Researcher: A phenylalanine on one of the target's helices lies among the residues facing our nanobody's CDR3 loop. The target is a PqqD family protein from Priestia megaterium.

Target sequence: MNFQTSQNVVFTETDGEAVVLDIESGIYFGLDEVGVDIWKLIEQHGSSDKVKKNMLKMYDVQEEVLEVQLHTFLESLLEKGLITSV

Starting nanobody: QVQLQESGGGLVQAGGSLKLSCTASGLTISTYNMGWFRQIARKKREFVASIESGGGRTNYLDSVKGRFIISRDDAKNTLYLQMNSLKPEDTAVYYCAAWMPFTRPDSGYGVDYWGQGTQVTVSS

The predicted pose of the binder on its target:
């Protein structure tokens, strides 16, 4: 699945965490350190498979657990309009 | 339909204990971060405790550390909050919450699903 981040999103990183704000909708929330890595990988690669592969190299986590968590996260971002499918 | 249903609230004397439960339907909680927020009269909902998906890492509001214990039973699709050494200041409506992994809700922003709330009243 391929994605890109929305042009309406302001991303502000502080101390390895970040705040995400959609300037059109006013949706606002925080990304923890892992969420920041995923966001950056979406911007860099745009592919959920490549994001997963990179995350498995960066973190000591079971692939099955990461896969389900990542799917849940990406679907929520898509539903909120913070990323779009391409 | 996703529903989060709290139970276990009630009236208790200061120094007492209560255990809250939150059972989910229409949602498999194992992939979600889960937590408790509370709303004290005329204030925004405040974070109380969270437990992460996958790893079980917990986080607590400073004023409840050492008194409250969050836990989850993913097989029962249920979140718990053990509240010990309760104080009148803990009086609030307590809400079960679920949000996506890799995020941190701020004062309730970023929560995907809320429960209906359960009243906890601590008398002096």
């Amino acid at each position: 699945m391929n994605f890109q981040t929305s042009q309406n999103v302001v991303f502000t990183e502080t101390d390895g965490e970040a705040v995400v704000l959609d300037i059109e909708s006013g949706i606002y929330f925080g990304l923890d350190e892992v969420g920041v890595d995923i966001w950056k990988l979406i911007e860099q690669h745009g592919s959920s498979d490549k994001v997963k592969k990179n995350m498995l190299k960066m973190y000591d986590v079971q692939e099955e657990v990461l896969e389900v968590q990542l799917h849940t996260f990406l679907e929520s971002l898509l539903e909120k309009g913070l990323i779009t499918s391409v | 339909q996703v529903q989060l249903q709290e139970s276990g609230g009630g009236l208790v004397q200061a120094g007492g204990s209560l255990k809250l439960s939150c059972t989910a339907s229409g949602l498999t909680i194992s992939t979600y971060n889960m937590g408790w927020f509370r709303q004290i009269a005329r204030k925004k909902r405040e974070f109380v405790a969270s437990i992460e998906s996958g790893g079980g890492r917990t986080n607590y509001l400073d004023s409840v550390k050492g008194r409250f214990i969050i836990s989850r039973d993913d097989a029962k699709n249920t979140l718990y909050l053990q509240m010990n050494s309760l104080k009148p200041e803990d009086t609030a409506v307590y809400y079960c919450a679920a949000w996506m992994p890799f995020t941190r809700p701020d004062s309730g922003y970023g929560v995907d699903y809320w429960g209906q709330g359960t009243q906890v009243t601590v008398s002096s």

Modeller: That is the target's F73, numbering sequentially along each chain rather than by an antibody scheme. All the structures and outcomes we discuss are computed predictions about the interface, not measurements. Each mutant is compared with the template, the best design so far.

Researcher: What does T103H do?

Modeller: Predicted affinity falls sharply. In CDR3, T103 rests against the target's F29 and F73, and with histidine there is no reliable model of the complex. The ring may be too bulky for that space.

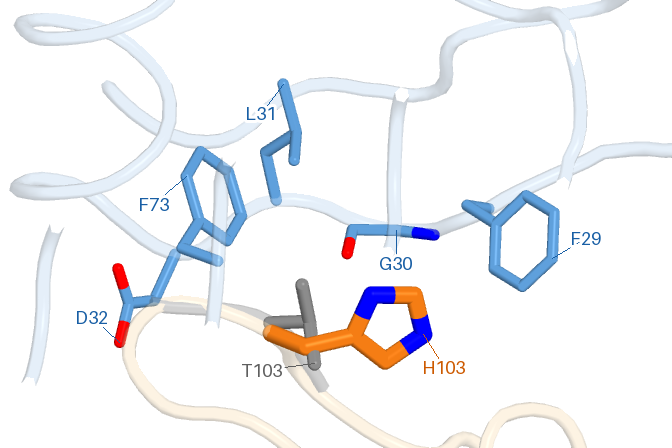
T103H beside target F29 and F73, with the old side chain gray, the new one orange and target residues blue. Here and below, any dashes link polar atoms that lie close in one sampled model; the text counts only contacts that most of the models share.

Researcher: And T31A, in CDR1?

Modeller: It is predicted to bind more tightly and becomes the template. Threonine touches the target's V68 and hydrogen-bonds to its T72, while alanine simply sits against T72. That bond seems dispensable, though the contacts don't explain the gain.

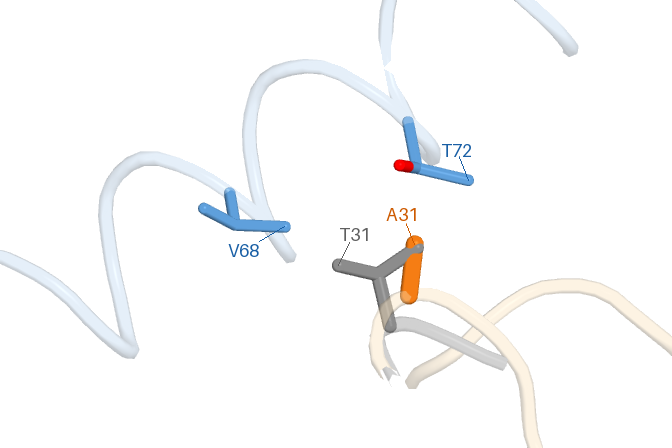
T31A with target V68 and T72.

Researcher: How does P101R fare?

Modeller: Predicted affinity drops steeply. This CDR3 proline lies against Q69 and T72 on the target's helix, and the arginine mutant has no dependable pose. Proline restricts the backbone, so a long, flexible, charged replacement could spoil both the loop's shape and its fit.

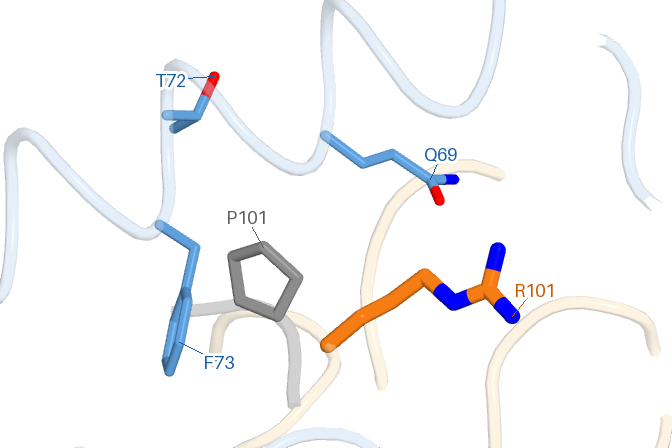
P101R with target Q69, T72 and F73.

Researcher: What about F102L+R104K?

Modeller: The pair is predicted to bind far more weakly, with no trustworthy placement. In CDR3, F102 nestles among the target's V34, G35, I38, Q69 and F73, while R104 forms a salt bridge with its E17. Their backbones hydrogen-bond to the target backbone at D32 and G30, respectively. Leucine lacks the flat ring and lysine the broad guanidinium group, so either could be responsible.

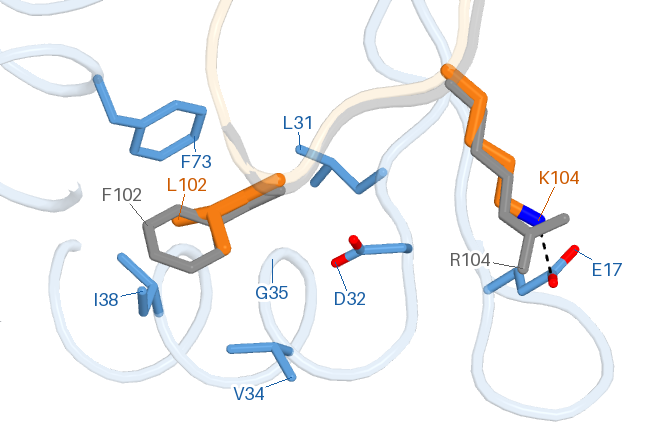
F102L+R104K with target residues including E17, V34, I38 and F73.

Researcher: Does M100I change anything?

Modeller: Predicted affinity stays about level, so the template stands. This CDR3 methionine spans the target's F29, F73, S76, L77 and K80. Isoleucine gives up L77 and K80 but picks up T72, and the binder's F102 loses touch with target G35. The patch apparently accepts either hydrophobic shape.

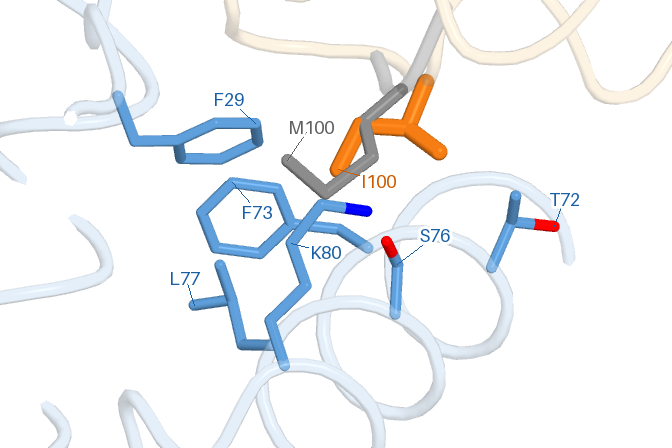
M100I with target F29, T72, F73, S76, L77 and K80.

Researcher: What happens with P101R+G110S?

Modeller: There is a large fall in predicted affinity, and no convincing pose. G110, also in CDR3, only grazes the target's F29. Arginine at 101 is already damaging alone, so we learn just that serine doesn't rescue it.

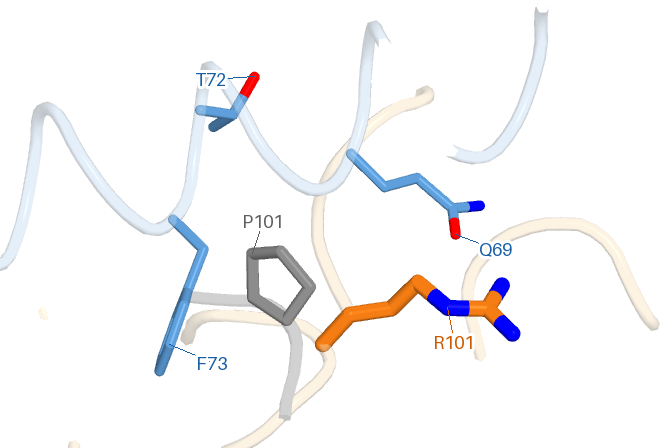
P101R with target Q69, T72 and F73.

Researcher: And Y32R+F102N?

Modeller: Much weaker binding is predicted. The binder's Y32, in CDR1, leans on the target's T72, and F102 occupies the largely hydrophobic pocket by V34 and I38. The mutant cannot be placed with confidence. A small polar amide seems a poor filler for that pocket, but the arginine may contribute too.

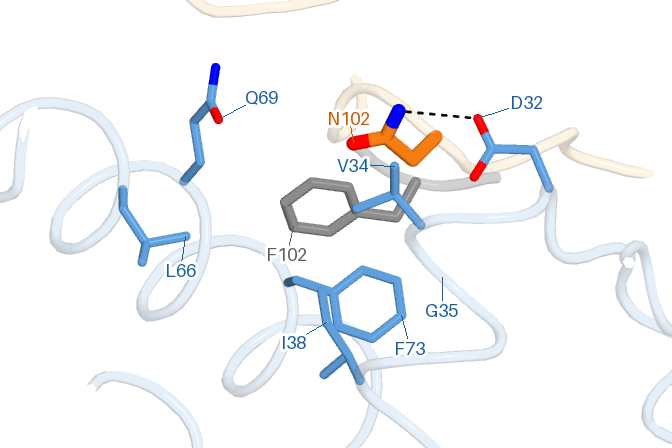
F102N with target residues including V34, I38 and F73.

Researcher: How about T103A+D106S?

Modeller: Predicted affinity rises, and both CDR3 swaps enter the template. Alanine keeps the contact with the target's F29 and drops F73. Serine settles against the target's Y28, which aspartate only brushes in the preceding template. Elsewhere, the binder's D112 gains a hydrogen bond to target S76, while S53 loses a backbone hydrogen bond to target Q69 and M100 leaves target K80. Smaller side chains may let the loop seat better, though this mutant can't divide the credit.

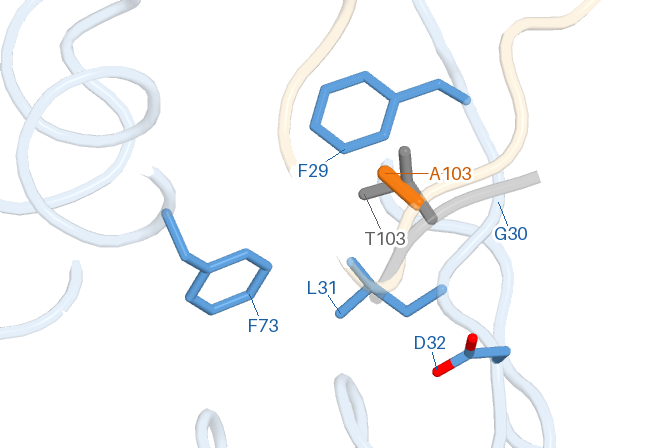
T103A with target F29, G30, L31, D32 and F73.

Researcher: What comes of P101S+P105A?

Modeller: Predicted affinity plunges, and the pose becomes uncertain. P101 normally meets the target's Q69 and T72, whereas P105 scarcely reaches its F29. Removing two prolines could loosen CDR3, but their effects can't be separated.

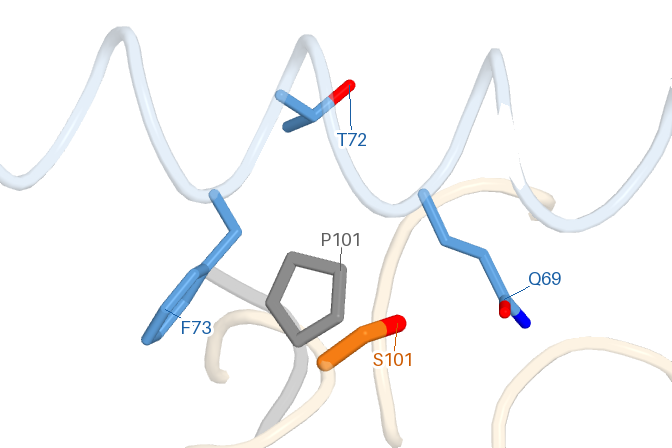
P101S with target Q69, T72 and F73.

Researcher: And P101I+Y109D?

Modeller: This mutant is predicted to bind much more weakly, again without a credible pose. Isoleucine is nonpolar but lacks proline's backbone constraint. Aspartate puts a charge where CDR3's Y109 covers the target's hydrophobic I27. Either swap might hurt.

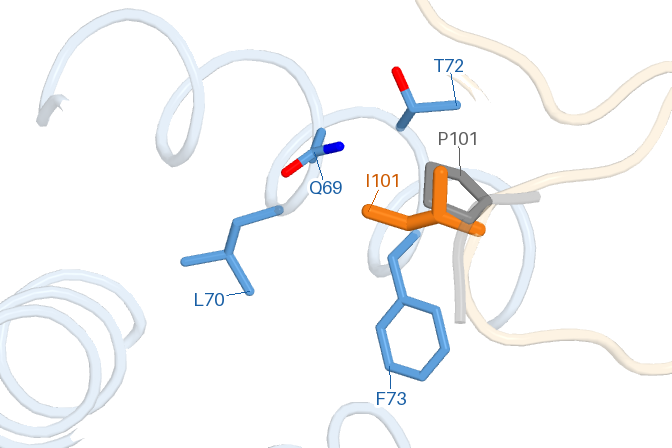
P101I laid onto the earlier design's pose, with target Q69, L70, T72 and F73.

Researcher: What does M100E+P101Y give?

Modeller: A steep loss of predicted affinity, with no dependable arrangement of the partners. Glutamate brings charge to methionine's spot against the target's F29, F73 and L77, and tyrosine replaces the compact proline with a large ring. Both are plausible causes.

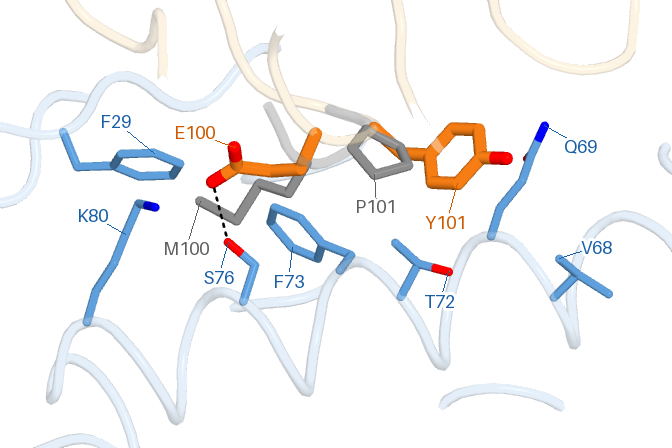
M100E+P101Y with target residues including F29, Q69, T72 and F73.

Researcher: How does A103M do?

Modeller: Predicted affinity falls a long way. Alanine touches just the target's F29, and methionine leaves no reliable pose. Together with the histidine result, this suggests little room here, even for a flexible hydrophobic chain.

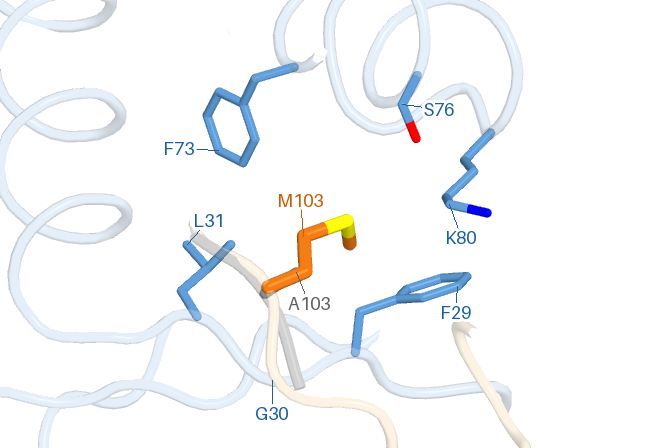
A103M with target residues including F29, L31 and F73.

Researcher: What about A31M+G54R?

Modeller: It is predicted to bind far more weakly, and its position on the target is unresolved. A31 sits against the target's T72, and G54 in CDR2 lightly touches its Q69. Both swaps add bulk near that helix, so crowding is possible at either site.

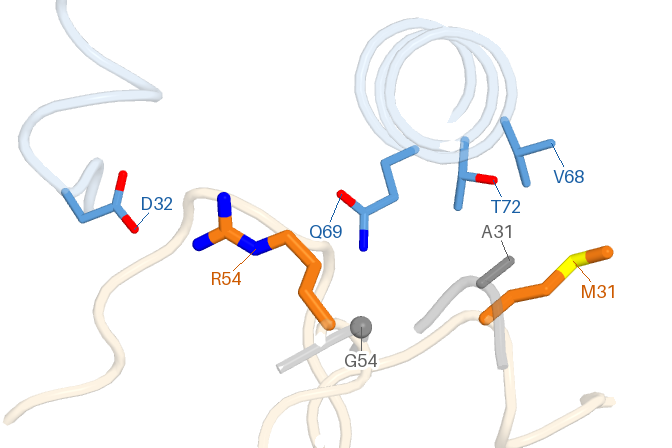
A31M+G54R with target D32, V68, Q69 and T72.

Researcher: And S53V+F102Y?

Modeller: Tighter binding is predicted, making this the new template. Tyrosine keeps phenylalanine's pocket contacts and the backbone bond to the target's D32, and adds a hydrogen bond to its Q69. In CDR2, valine packs against Q69 where serine hydrogen-bonds to it. The binder's E52 also no longer sits close to the like-charged target D32. Any of these could help, so neither swap gets sole credit.

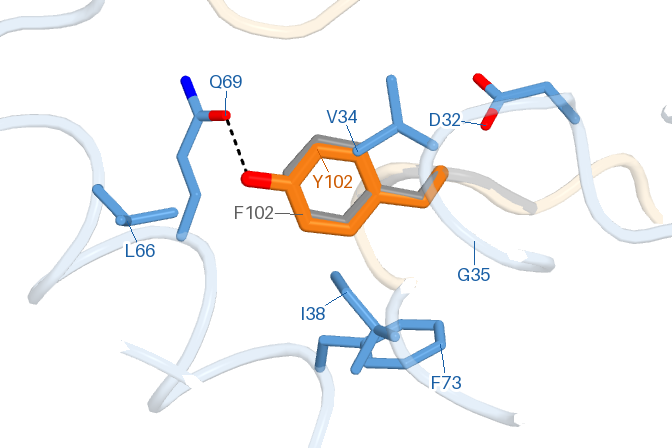
F102Y with target residues including D32, V34, I38, Q69 and F73.

Researcher: What happens with A103T on this template?

Modeller: Predicted affinity falls sharply. Threonine touches the target's F73 as well as F29, and M100 regains target K80. However, R104 stops packing against target D32, S106 loses a hydrogen bond it now makes to target Y28, and E52 is back near D32. The branched side chain seems to nudge the loop out of place, which supports alanine here despite its smaller contact surface.

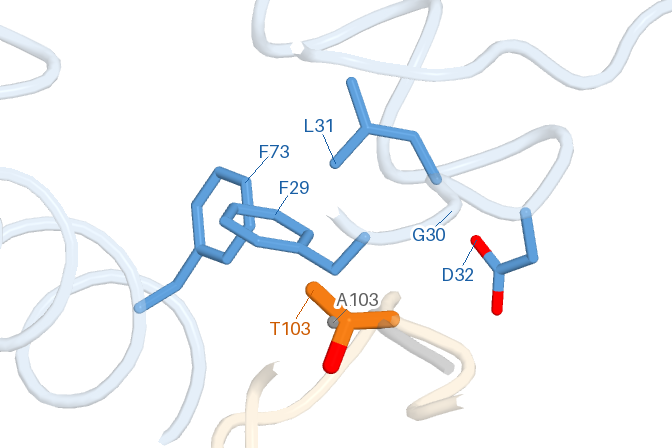
A103T with target F29, G30, L31, D32 and F73.

Researcher: And Y102F+A103T?

Modeller: That is also predicted to bind much more weakly than the template. Phenylalanine keeps the pocket contacts but loses the hydrogen bond to the target's Q69. Threonine again reaches target F73, while E52 approaches target D32 and R104's packing there disappears. Since A103T alone causes a large fall, the hydroxyl's worth remains unsettled.

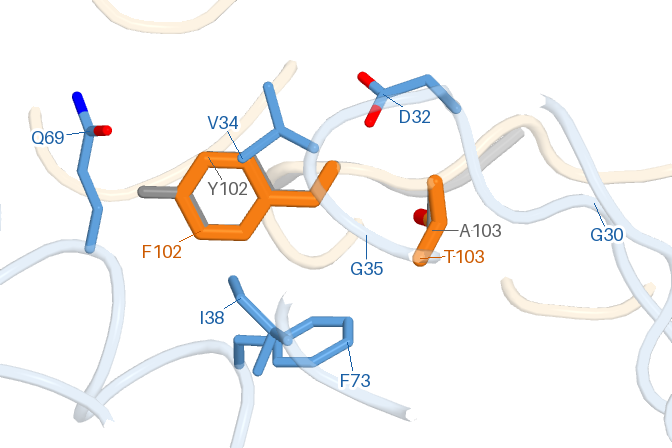
Y102F+A103T with target residues including D32, I38, Q69 and F73.

Researcher: Which design comes out best overall?

Modeller: The one carrying T31A+S53V+F102Y+T103A+D106S. Its interface is confidently modelled, and it is predicted to bind far more tightly than the starting nanobody.

Final sequence: QVQLQESGGGLVQAGGSLKLSCTASGLTISAYNMGWFRQIARKKREFVASIEVGGGRTNYLDSVKGRFIISRDDAKNTLYLQMNSLKPEDTAVYYCAAWMPYARPSSGYGVDYWGQGTQVTVSS

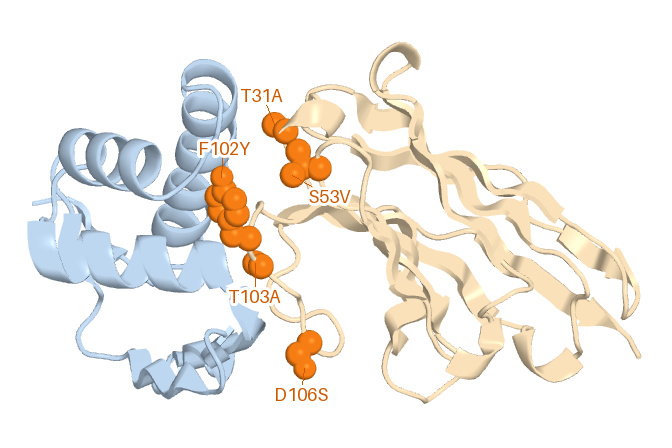
The whole final complex, with the target pale blue, the binder pale orange and side chains that differ from the start as orange spheres.

Researcher: So what does this target want from a binder?

Modeller: The predictions favor an interface carried by CDR3. They point to a hydrophobic residue at 100, methionine or isoleucine, against the target's F29 and F73, and proline at 101 against its helix. Position 102 suits an aromatic ring in the pocket by target V34, I38 and F73, with tyrosine also bonding to Q69. Alanine is preferred at 103. The best design keeps R104 paired with target E17, and backbone bonds from 102 and 104 to target D32 and G30.

Around that core, it has S106 and Y109 on the target's Y28, D112 paired with its K80, V53 against its Q69, and a small alanine at 31. The predictions argue against enlarging 103 or replacing P101. More tentatively, since those swaps come in pairs, they discourage losing the ring at 102, putting charge on the hydrophobic patches, or adding bulk at 31 and 54.